The surface this nanobody covers is mostly helical, with a little strand and loop at its edges, and it mixes hydrophobic patches with charged side chains. It belongs to a restriction endonuclease from Streptomyces, or possibly to one domain of that enzyme.

Target sequence: MAEQRPGPGSVEAKDLELIYKHFDGRKHDFETVASAVAARVLRGAGNSYVEGWLTRRSGDGGADFVGRLDIGIGLAGTSLVVLGQAKCVRLDNLVTAEQIARVVARLRRGWIGVYVTTGAYSVPTQTEMIEDQYPIYLVSLGG

Starting nanobody: EVQLVESGGGVVQPGGSLRLSCVASRISLDGAIMAWYRQTPGNQRDWLATILPFDYTRYADSVKGRFTVSRDNAKNTVYLQMNSLRPEDTALYYCRDRLRDYWGQGTLVTVSS

This is the structural model for those sequences.
């Protein structure tokens, strides 16, 4: 569903190509956009999201950005750490289950992940994440 | 809950100008991909312009050079400045949040002599 690539020559595909061309080689800038996109996706009814900071890469390939998702109100609510990954790649690139799994492997109890890309996620990859109940949101700027 | 509200439409003469506004509530436009569309009776909505993060913009050929899309994150508003209006620009104009797929209700622009 969310992996559906825009058709060639579509408005969506041309916009996405512009995003890719602009941010290719500008990893820090793309991470800033990805963090804002994650915030927009994660905010919703019954929760709030606070953007954190862009992270420096650690020796173990750490997350690109962090945030906090607050579910509920006050002391009755729960706060979850959000680890974000940003991938600015060609429109026809599929993010692999292995790439997503590396983010999931860094999650501690009570944390969730978010993966933001200019590329796509295959239906089998999305199905695997849902069926295995991985605590990760997959976001495509094309979708 | 989330709303996009267009305003600024009206009746203008050919060659005139209008500035449309799209105000977002309960959602931040920071990081948004926002676009303007228009629709005439009996036709599908036509894409006009997109504003991307860092205010990079793209335009349909039919409006390039005449329309300018811009964003003011402090006011949570996207604008469409329309210059050198023509009768064929008469339409209902919509803004859209591409990532969340929210649409406004539209604002009517009529260009007639």
């Amino acid at each position: 569903m969310a992996e559906q690539r825009p058709g060639p020559g579509s408005v969506e595909a041309k916009d996405l190509e512009l995003i890719y061309k602009h941010f290719d080689g500008r990893k820090h800038d793309f991470e800033t956009v990805a963090s804002a996109v994650a915030a927009r996706v994660l905010r919703g009814a019954g929760n709030s999201y606070v953007e954190g900071w862009l992270t420096r890469r650690s020796g173990d390939g750490g997350a690109d950005f962090v945030g906090r998702l607050d579910i509920g109100i006050g002391l009755a609510g729960t706060s979850l750490v959000v680890l974000g990954q940003a991938k600015c790649v060609r429109l026809d690139n599929l993010v692999t289950a292995e790439q997503i799994a590396r983010v999931v492997a860094r999650l501690r109890r009570g944390w969730i992940g978010v993966y933001v890309t200019t590329g796509a996620y295959s239906v089998p990859t999305q199905t695997e994440m849902i069926e295995d109940q991985y605590p990760i949101y997959l976001v495509s700027l094309g979708g | 809950e989330v709303q996009l509200v267009e305003s600024g439409g009206g009746v203008v003469q050919p060659g005139g100008s209008l500035r449309l506004s799209c105000v977002a509530s309960r959602i931040s436009l920071d990081g948004a991909i926002m676009a303007w569309y228009r629709q005439t009776p009996g036709n599908q909505r036509d894409w006009l312009a997109t504003i991307l993060p860092f205010d990079y913009t793209r335009y349909a050929d039919s409006v390039k050079g005449r329309f300018t899309v811009s964003r003011d994150n402090a006011k949570n508003t996207v604008y469409l400045q329309m210059n050198s209006l023509r009768p064929e620009d008469t339409a209902l104009y919509y803004c859209r949040d591409r990532l969340r797929d929210y649409w406004g209700q539209g604002t009517l622009v009529t260009v007639s002599s």

Residues are numbered sequentially along each chain, with no antibody numbering scheme. Every structure here is computed, and so is every verdict on whether binding rises, falls or holds.

In the starting model, the binder's CDR2 lies across the target's Leu18, Ile19, Phe23 and Val33. The target's Glu12 forms a salt bridge with binder Arg96, and its Asp15 pairs with binder Arg58 and Arg98. CDR1 and CDR3 both reach the target's Arg40. Each mutant is built on the running best, beginning with this design, and all mutations are in the binder.

With T57L, the binder likely ranks alongside the running best. Thr57 in CDR2 only grazes the target's Leu18, and leucine finds no lasting partner there. Binder Arg100 picks up a contact with the target's Val41, but with no predicted benefit, Thr57 stays.

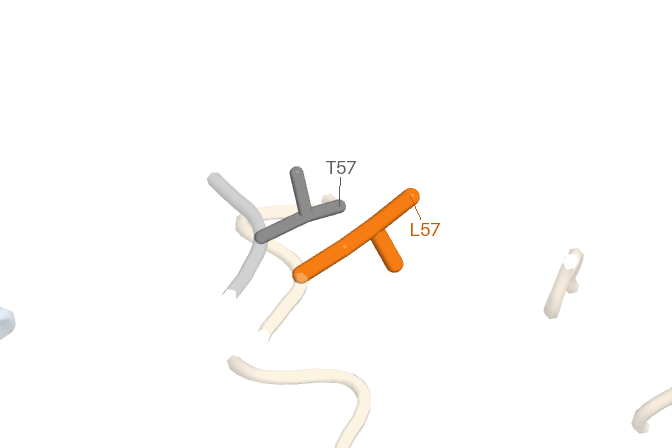
T57L in close-up, with the old side chain gray and the new one orange; target residues, blue in these views, are too distant to appear here. Throughout, dashed lines are the polar contacts of just the one model drawn; the description keeps to bonds found in a majority of the models.

Predicted affinity after S28T/R98Q stands far below that of the running best. Ser28 in CDR1 hydrogen-bonds through its backbone to the target's Arg40, while Arg98 in CDR3 rests against the target's Glu12 and forms a salt bridge with Asp15. The double mutant has no reliable pose, and the loss cannot be assigned to either change alone. Neither is kept.

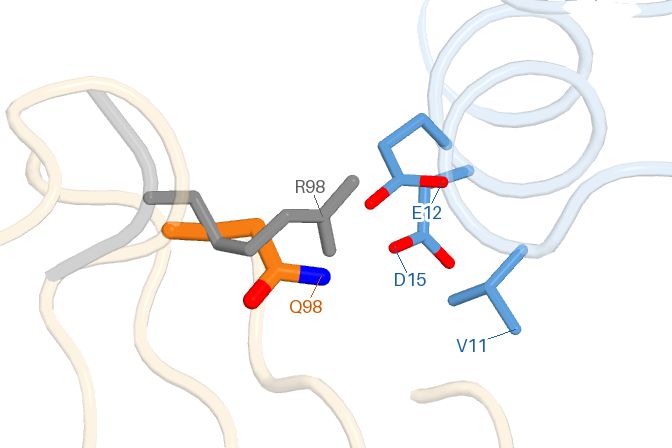
R98Q overlaid on the earlier pose, beside target Val11, Glu12 and Asp15.

For Y56K, the forecast is a steep decline from the running best. Tyr56 in CDR2 lies against the target's Leu18, and with lysine the model cannot place the binder with confidence. A charged tip is plausibly a poor match for this hydrophobic stretch of helix.

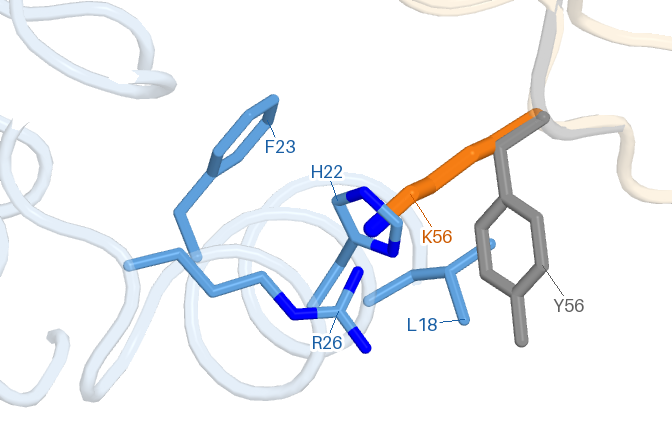
Y56K overlaid on the earlier pose, with target Leu18, His22, Phe23 and Arg26.

By the model's reckoning, the A32Y variant is a much weaker binder than the running best. Ala32 in CDR1 sits against the target's Arg40, and the mutant yields no dependable complex. The likeliest reading is that a space suited to a methyl group cannot take an aromatic ring.

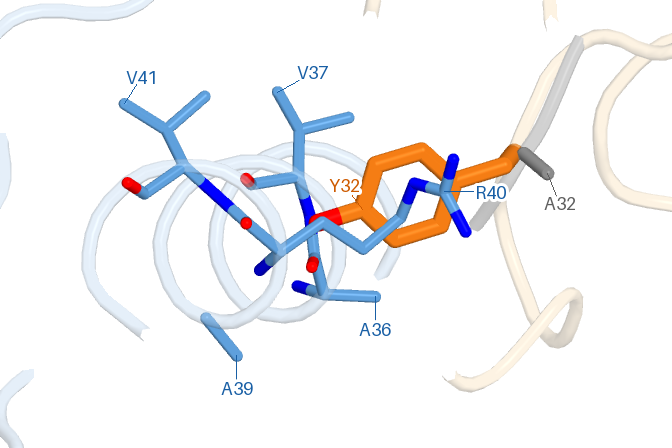
A32Y overlaid on the earlier pose, near target Ala36, Val37 and Arg40.

With L99H, predicted binding improves, and this mutant becomes the running best. Leu99 in CDR3 nestles against the target's Val37 and Leu141, whereas histidine only brushes Arg40, Val41, Val139, Ser140 and Leu141. A polar ring may suit a spot where hydrophobic side chains meet exposed backbone, though such light contacts do not really explain the gain.

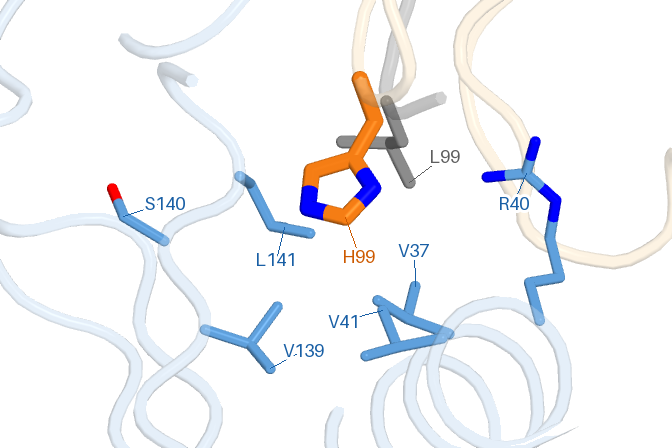
L99H among target Val37, Arg40, Val41, Val139, Ser140 and Leu141.

Incorporating R98Y is expected to reduce affinity sharply. Arg98 contacts the target's Glu12 and pairs with Asp15, and the tyrosine mutant has no trustworthy pose. A broad, rigid ring may fit badly against this acidic part of the helix, so Arg98 stays.

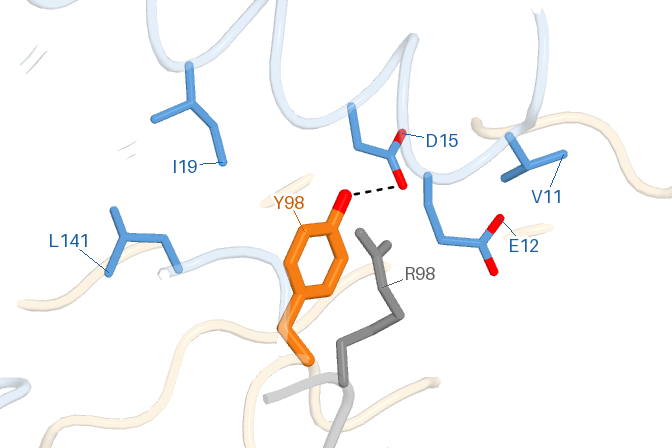
R98Y overlaid with target Val11, Glu12, Asp15, Ile19 and Leu141.

With L52M/R100L, the binder likely ranks above the running best, and both mutations are carried forward. Met52 in CDR2 covers the same target residues as leucine did: Asp15, Leu18 and Ile19. In CDR3, Arg100 hardly reaches the target's Arg40, while Leu100 settles against it. Elsewhere, binder Phe54 gains contact with the target's His22, Tyr56 with Leu18, and His99 hydrogen-bonds to the backbone of Ser140. Methionine's flexibility could help, as could removing a positive charge beside Arg40, but their shares cannot be separated.

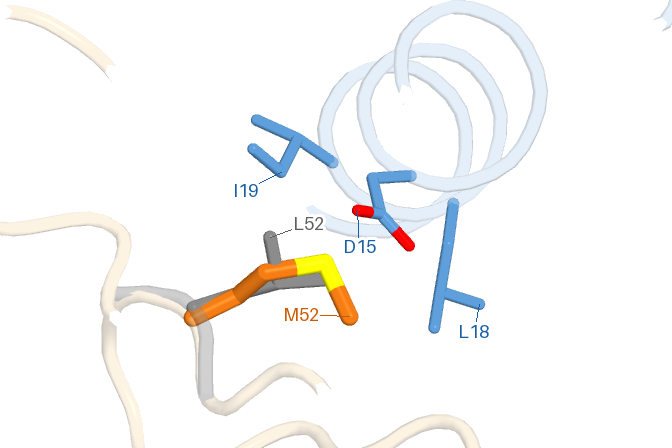
L52M against target Asp15, Leu18 and Ile19.

Computed affinity after R58K stands far below that of the running best. Arg58 in CDR2 forms a salt bridge with the target's Asp15, hydrogen-bonds to the backbone of Val11 and lies along Lys14 and Leu18. Lysine instead touches Leu18 and hydrogen-bonds to His22 in a shifted pose, where binder Thr50 and Met52 lose their packing against Asp15. Charge alone is apparently not enough: arginine's broad guanidinium group can hold a side chain and the backbone at once.

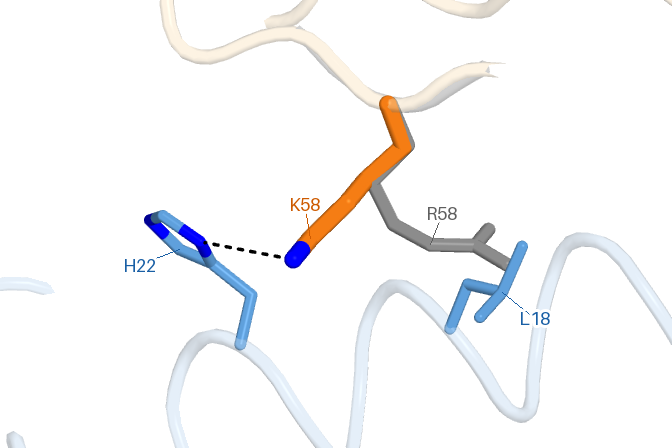
R58K with target Leu18 and His22, the old binder superposed on the new pose.

For L100D, the prediction is a large drop from the running best. Leu100 leans on the target's Arg40, and although aspartate might seem a natural partner for arginine, no credible pose emerges. The contacts cannot say why. One possibility is crowding of negative charge, since binder Asp97 already pairs with Arg40 in the starting model.

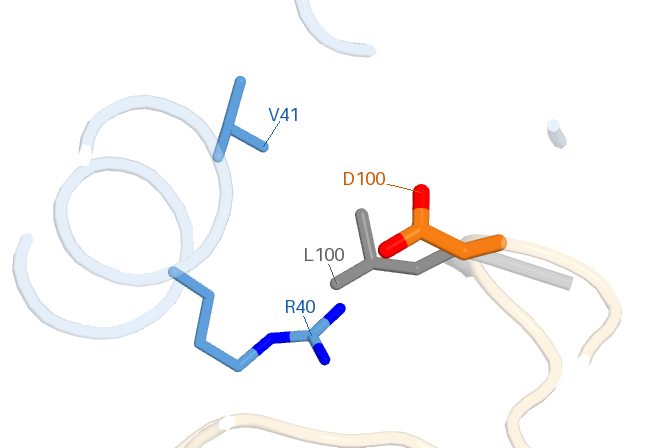
L100D beside target Arg40 and Val41.

By the model's reckoning, the R98K variant is a weaker binder than the running best. Lysine keeps the salt bridge to the target's Asp15 but gives up arginine's contact with Glu12, while binder His99 gains one with Val37. Preserving the charge pair evidently does not guarantee the same predicted binding, and the mutation is dropped.

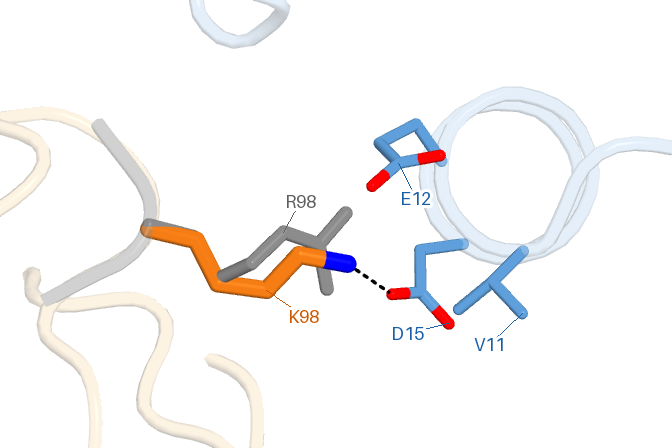
R98K facing target Val11, Glu12 and Asp15.

With D30Q, modelled binding holds roughly steady. Both side chains at this CDR1 position only skim the target's Ala36 and Arg40, which probably explains the tolerance. Binder Tyr56 loses its contact with the target's Leu18 at little apparent cost, and Asp30 remains.

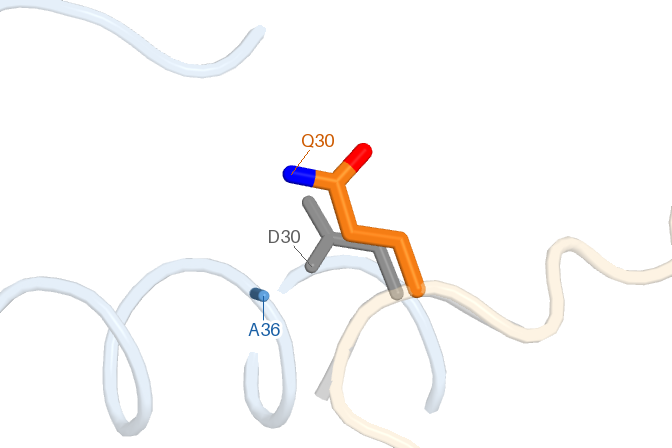
D30Q next to target Ala36.

Incorporating Y56I is predicted to boost affinity greatly, making this the new running best. Tyr56 lies against the target's Leu18 and His22 and hydrogen-bonds to the latter. Isoleucine keeps the packing without the hydrogen bond, and some contacts elsewhere fade, including binder Ile27 with the target's Arg40 and Met52 with Leu18. The contacts alone do not account for so large a gain. Taken with the lysine result, it suggests that a compact hydrophobic side chain fits this helix face best.

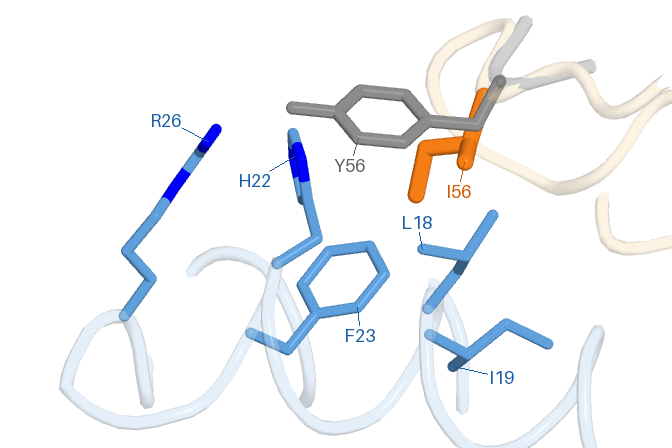
Y56I with target Leu18, Ile19, His22, Phe23 and Arg26.

With T50D, the binder likely ranks far below the running best. Thr50 in CDR2 touches the target's Asp15 and hydrogen-bonds to it. Aspartate stays just as much in contact but replaces that bond with a pairing of like charges, and repulsion is the probable cause of the loss.

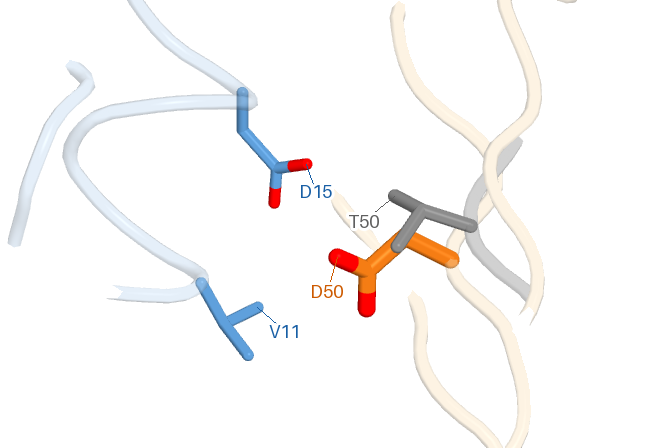
T50D near target Val11 and Asp15.

Predicted affinity after L100G stands about level with that of the running best. Glycine gives up leucine's contact with the target's Arg40, and binder His99 loses its hold on Ser140 and Leu141, while Ile27 returns to Arg40. Leucine's packing therefore looks dispensable, which suggests that the trouble with aspartate is something it introduces. Leu100 is retained.

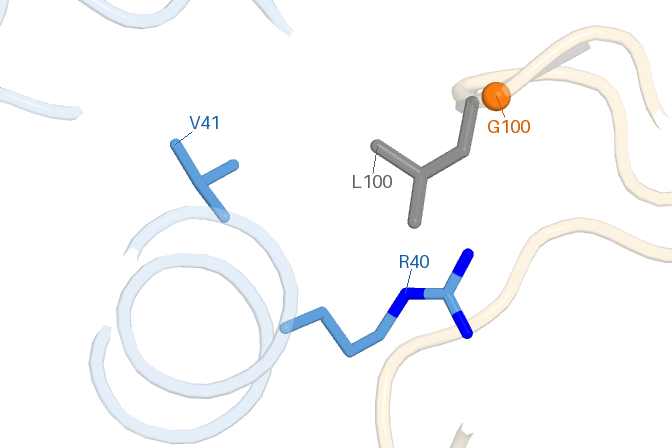
L100G alongside target Arg40 and Val41.

For I33L, the model reports a decline from the running best. Ile33 in CDR1 rests on the target's Ile19, whereas leucine touches Gly142 instead. Binder Ile27 and Ala32 gain contact with the target's Arg40, and Phe54 with Arg26, but Arg98 leaves Glu12 and His99 loses its bond to Ser140. The two side chains are isomers, so the position of the branch seems to matter for reaching Ile19.

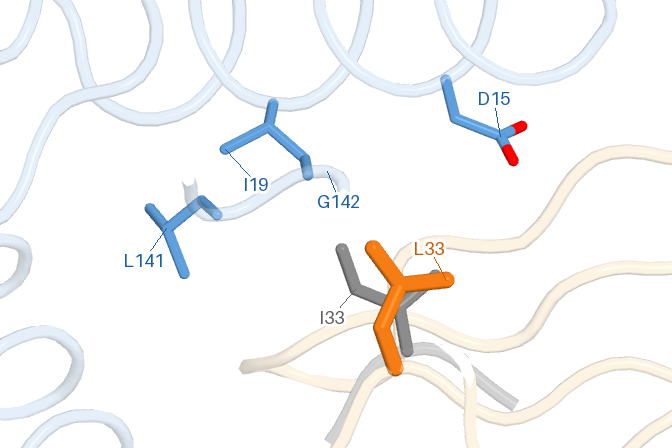
I33L among target Asp15, Ile19, Leu141 and Gly142.

By the model's reckoning, the R98N variant is a stronger binder than the running best, and it takes over that role. Asparagine surrenders both the salt bridge to the target's Asp15 and the contact with Glu12, and only lightly touches Val11 and Asp15. Binder Met52 regains the target's Leu18. The salt bridge is thus not essential in this background. With binder Arg58 and Thr50 already serving Asp15, a short polar side chain may relieve crowding that lysine and tyrosine would not. That is tentative, because the earlier substitutions, including glutamine alongside S28T, were made on different designs.

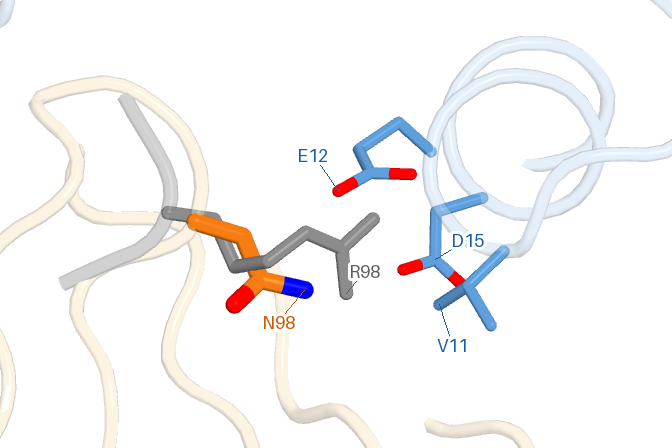
R98N beside target Val11, Glu12 and Asp15.

With M52F/L100D, predicted binding weakens drastically. Met52 fits against the target's Asp15, Leu18 and Ile19, and Leu100 against Arg40, but the double mutant cannot be positioned with any certainty. L100D alone was enough to do this in an earlier design, so the result says little about phenylalanine. Neither mutation is kept.

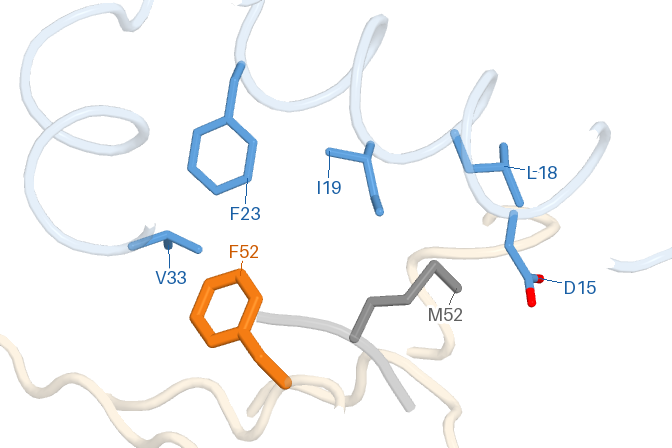
M52F overlaid with target Asp15, Leu18, Ile19, Phe23 and Val33.

The best design overall carries L52M/Y56I/R98N/L99H/R100L. It is predicted to bind far better than the starting nanobody, and its interface is modelled with confidence.

Final nanobody: EVQLVESGGGVVQPGGSLRLSCVASRISLDGAIMAWYRQTPGNQRDWLATIMPFDITRYADSVKGRFTVSRDNAKNTVYLQMNSLRPEDTALYYCRDNHLDYWGQGTLVTVSS

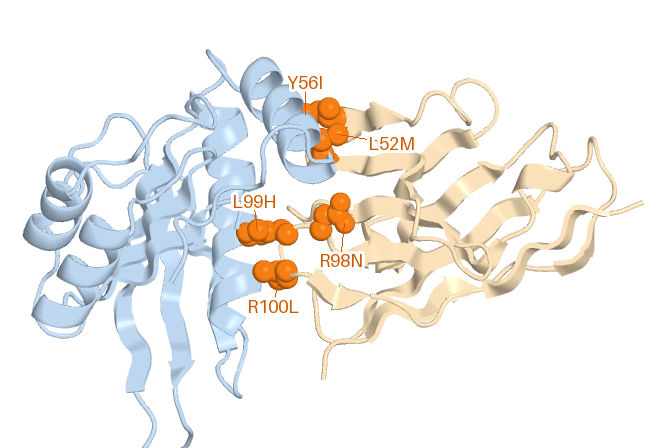
The whole final complex, with the target pale blue, the binder pale orange and the side chains that differ from the start shown as orange spheres.

Against this target, the predictions favor well-fitted hydrophobic side chains over the patch formed by Leu18, Ile19, His22, Phe23 and Val33. Binder Ile33, Met52, Pro53, Phe54 and Ile56 cover it. Isoleucine at position 56 gives the largest predicted gain, while lysine there and leucine at 33 are best avoided.

At the target's Asp15, the predictions favor a neutral hydrogen-bond donor at binder position 50, without a negative charge, and arginine specifically at 58. Binder Arg96 pairs with the target's Glu12 and framework Trp47 covers Val11, though neither was varied. Position 98 does best with short, neutral asparagine, and poorly with lysine or tyrosine.

Around the target's Arg40, the favored binder keeps the backbone hydrogen bond from Ser28, the salt bridge from Asp97 and a small residue at 32. Position 100 accepts leucine or glycine but not aspartate, and histidine is preferred to leucine at 99, beside the target's Ser140 and Leu141. Binder positions 30 and 57 make little contact and tolerate the changes tried, so the predictions point to the hydrophobic patch and the partners of Asp15 as the places where side-chain choice deserves the most care.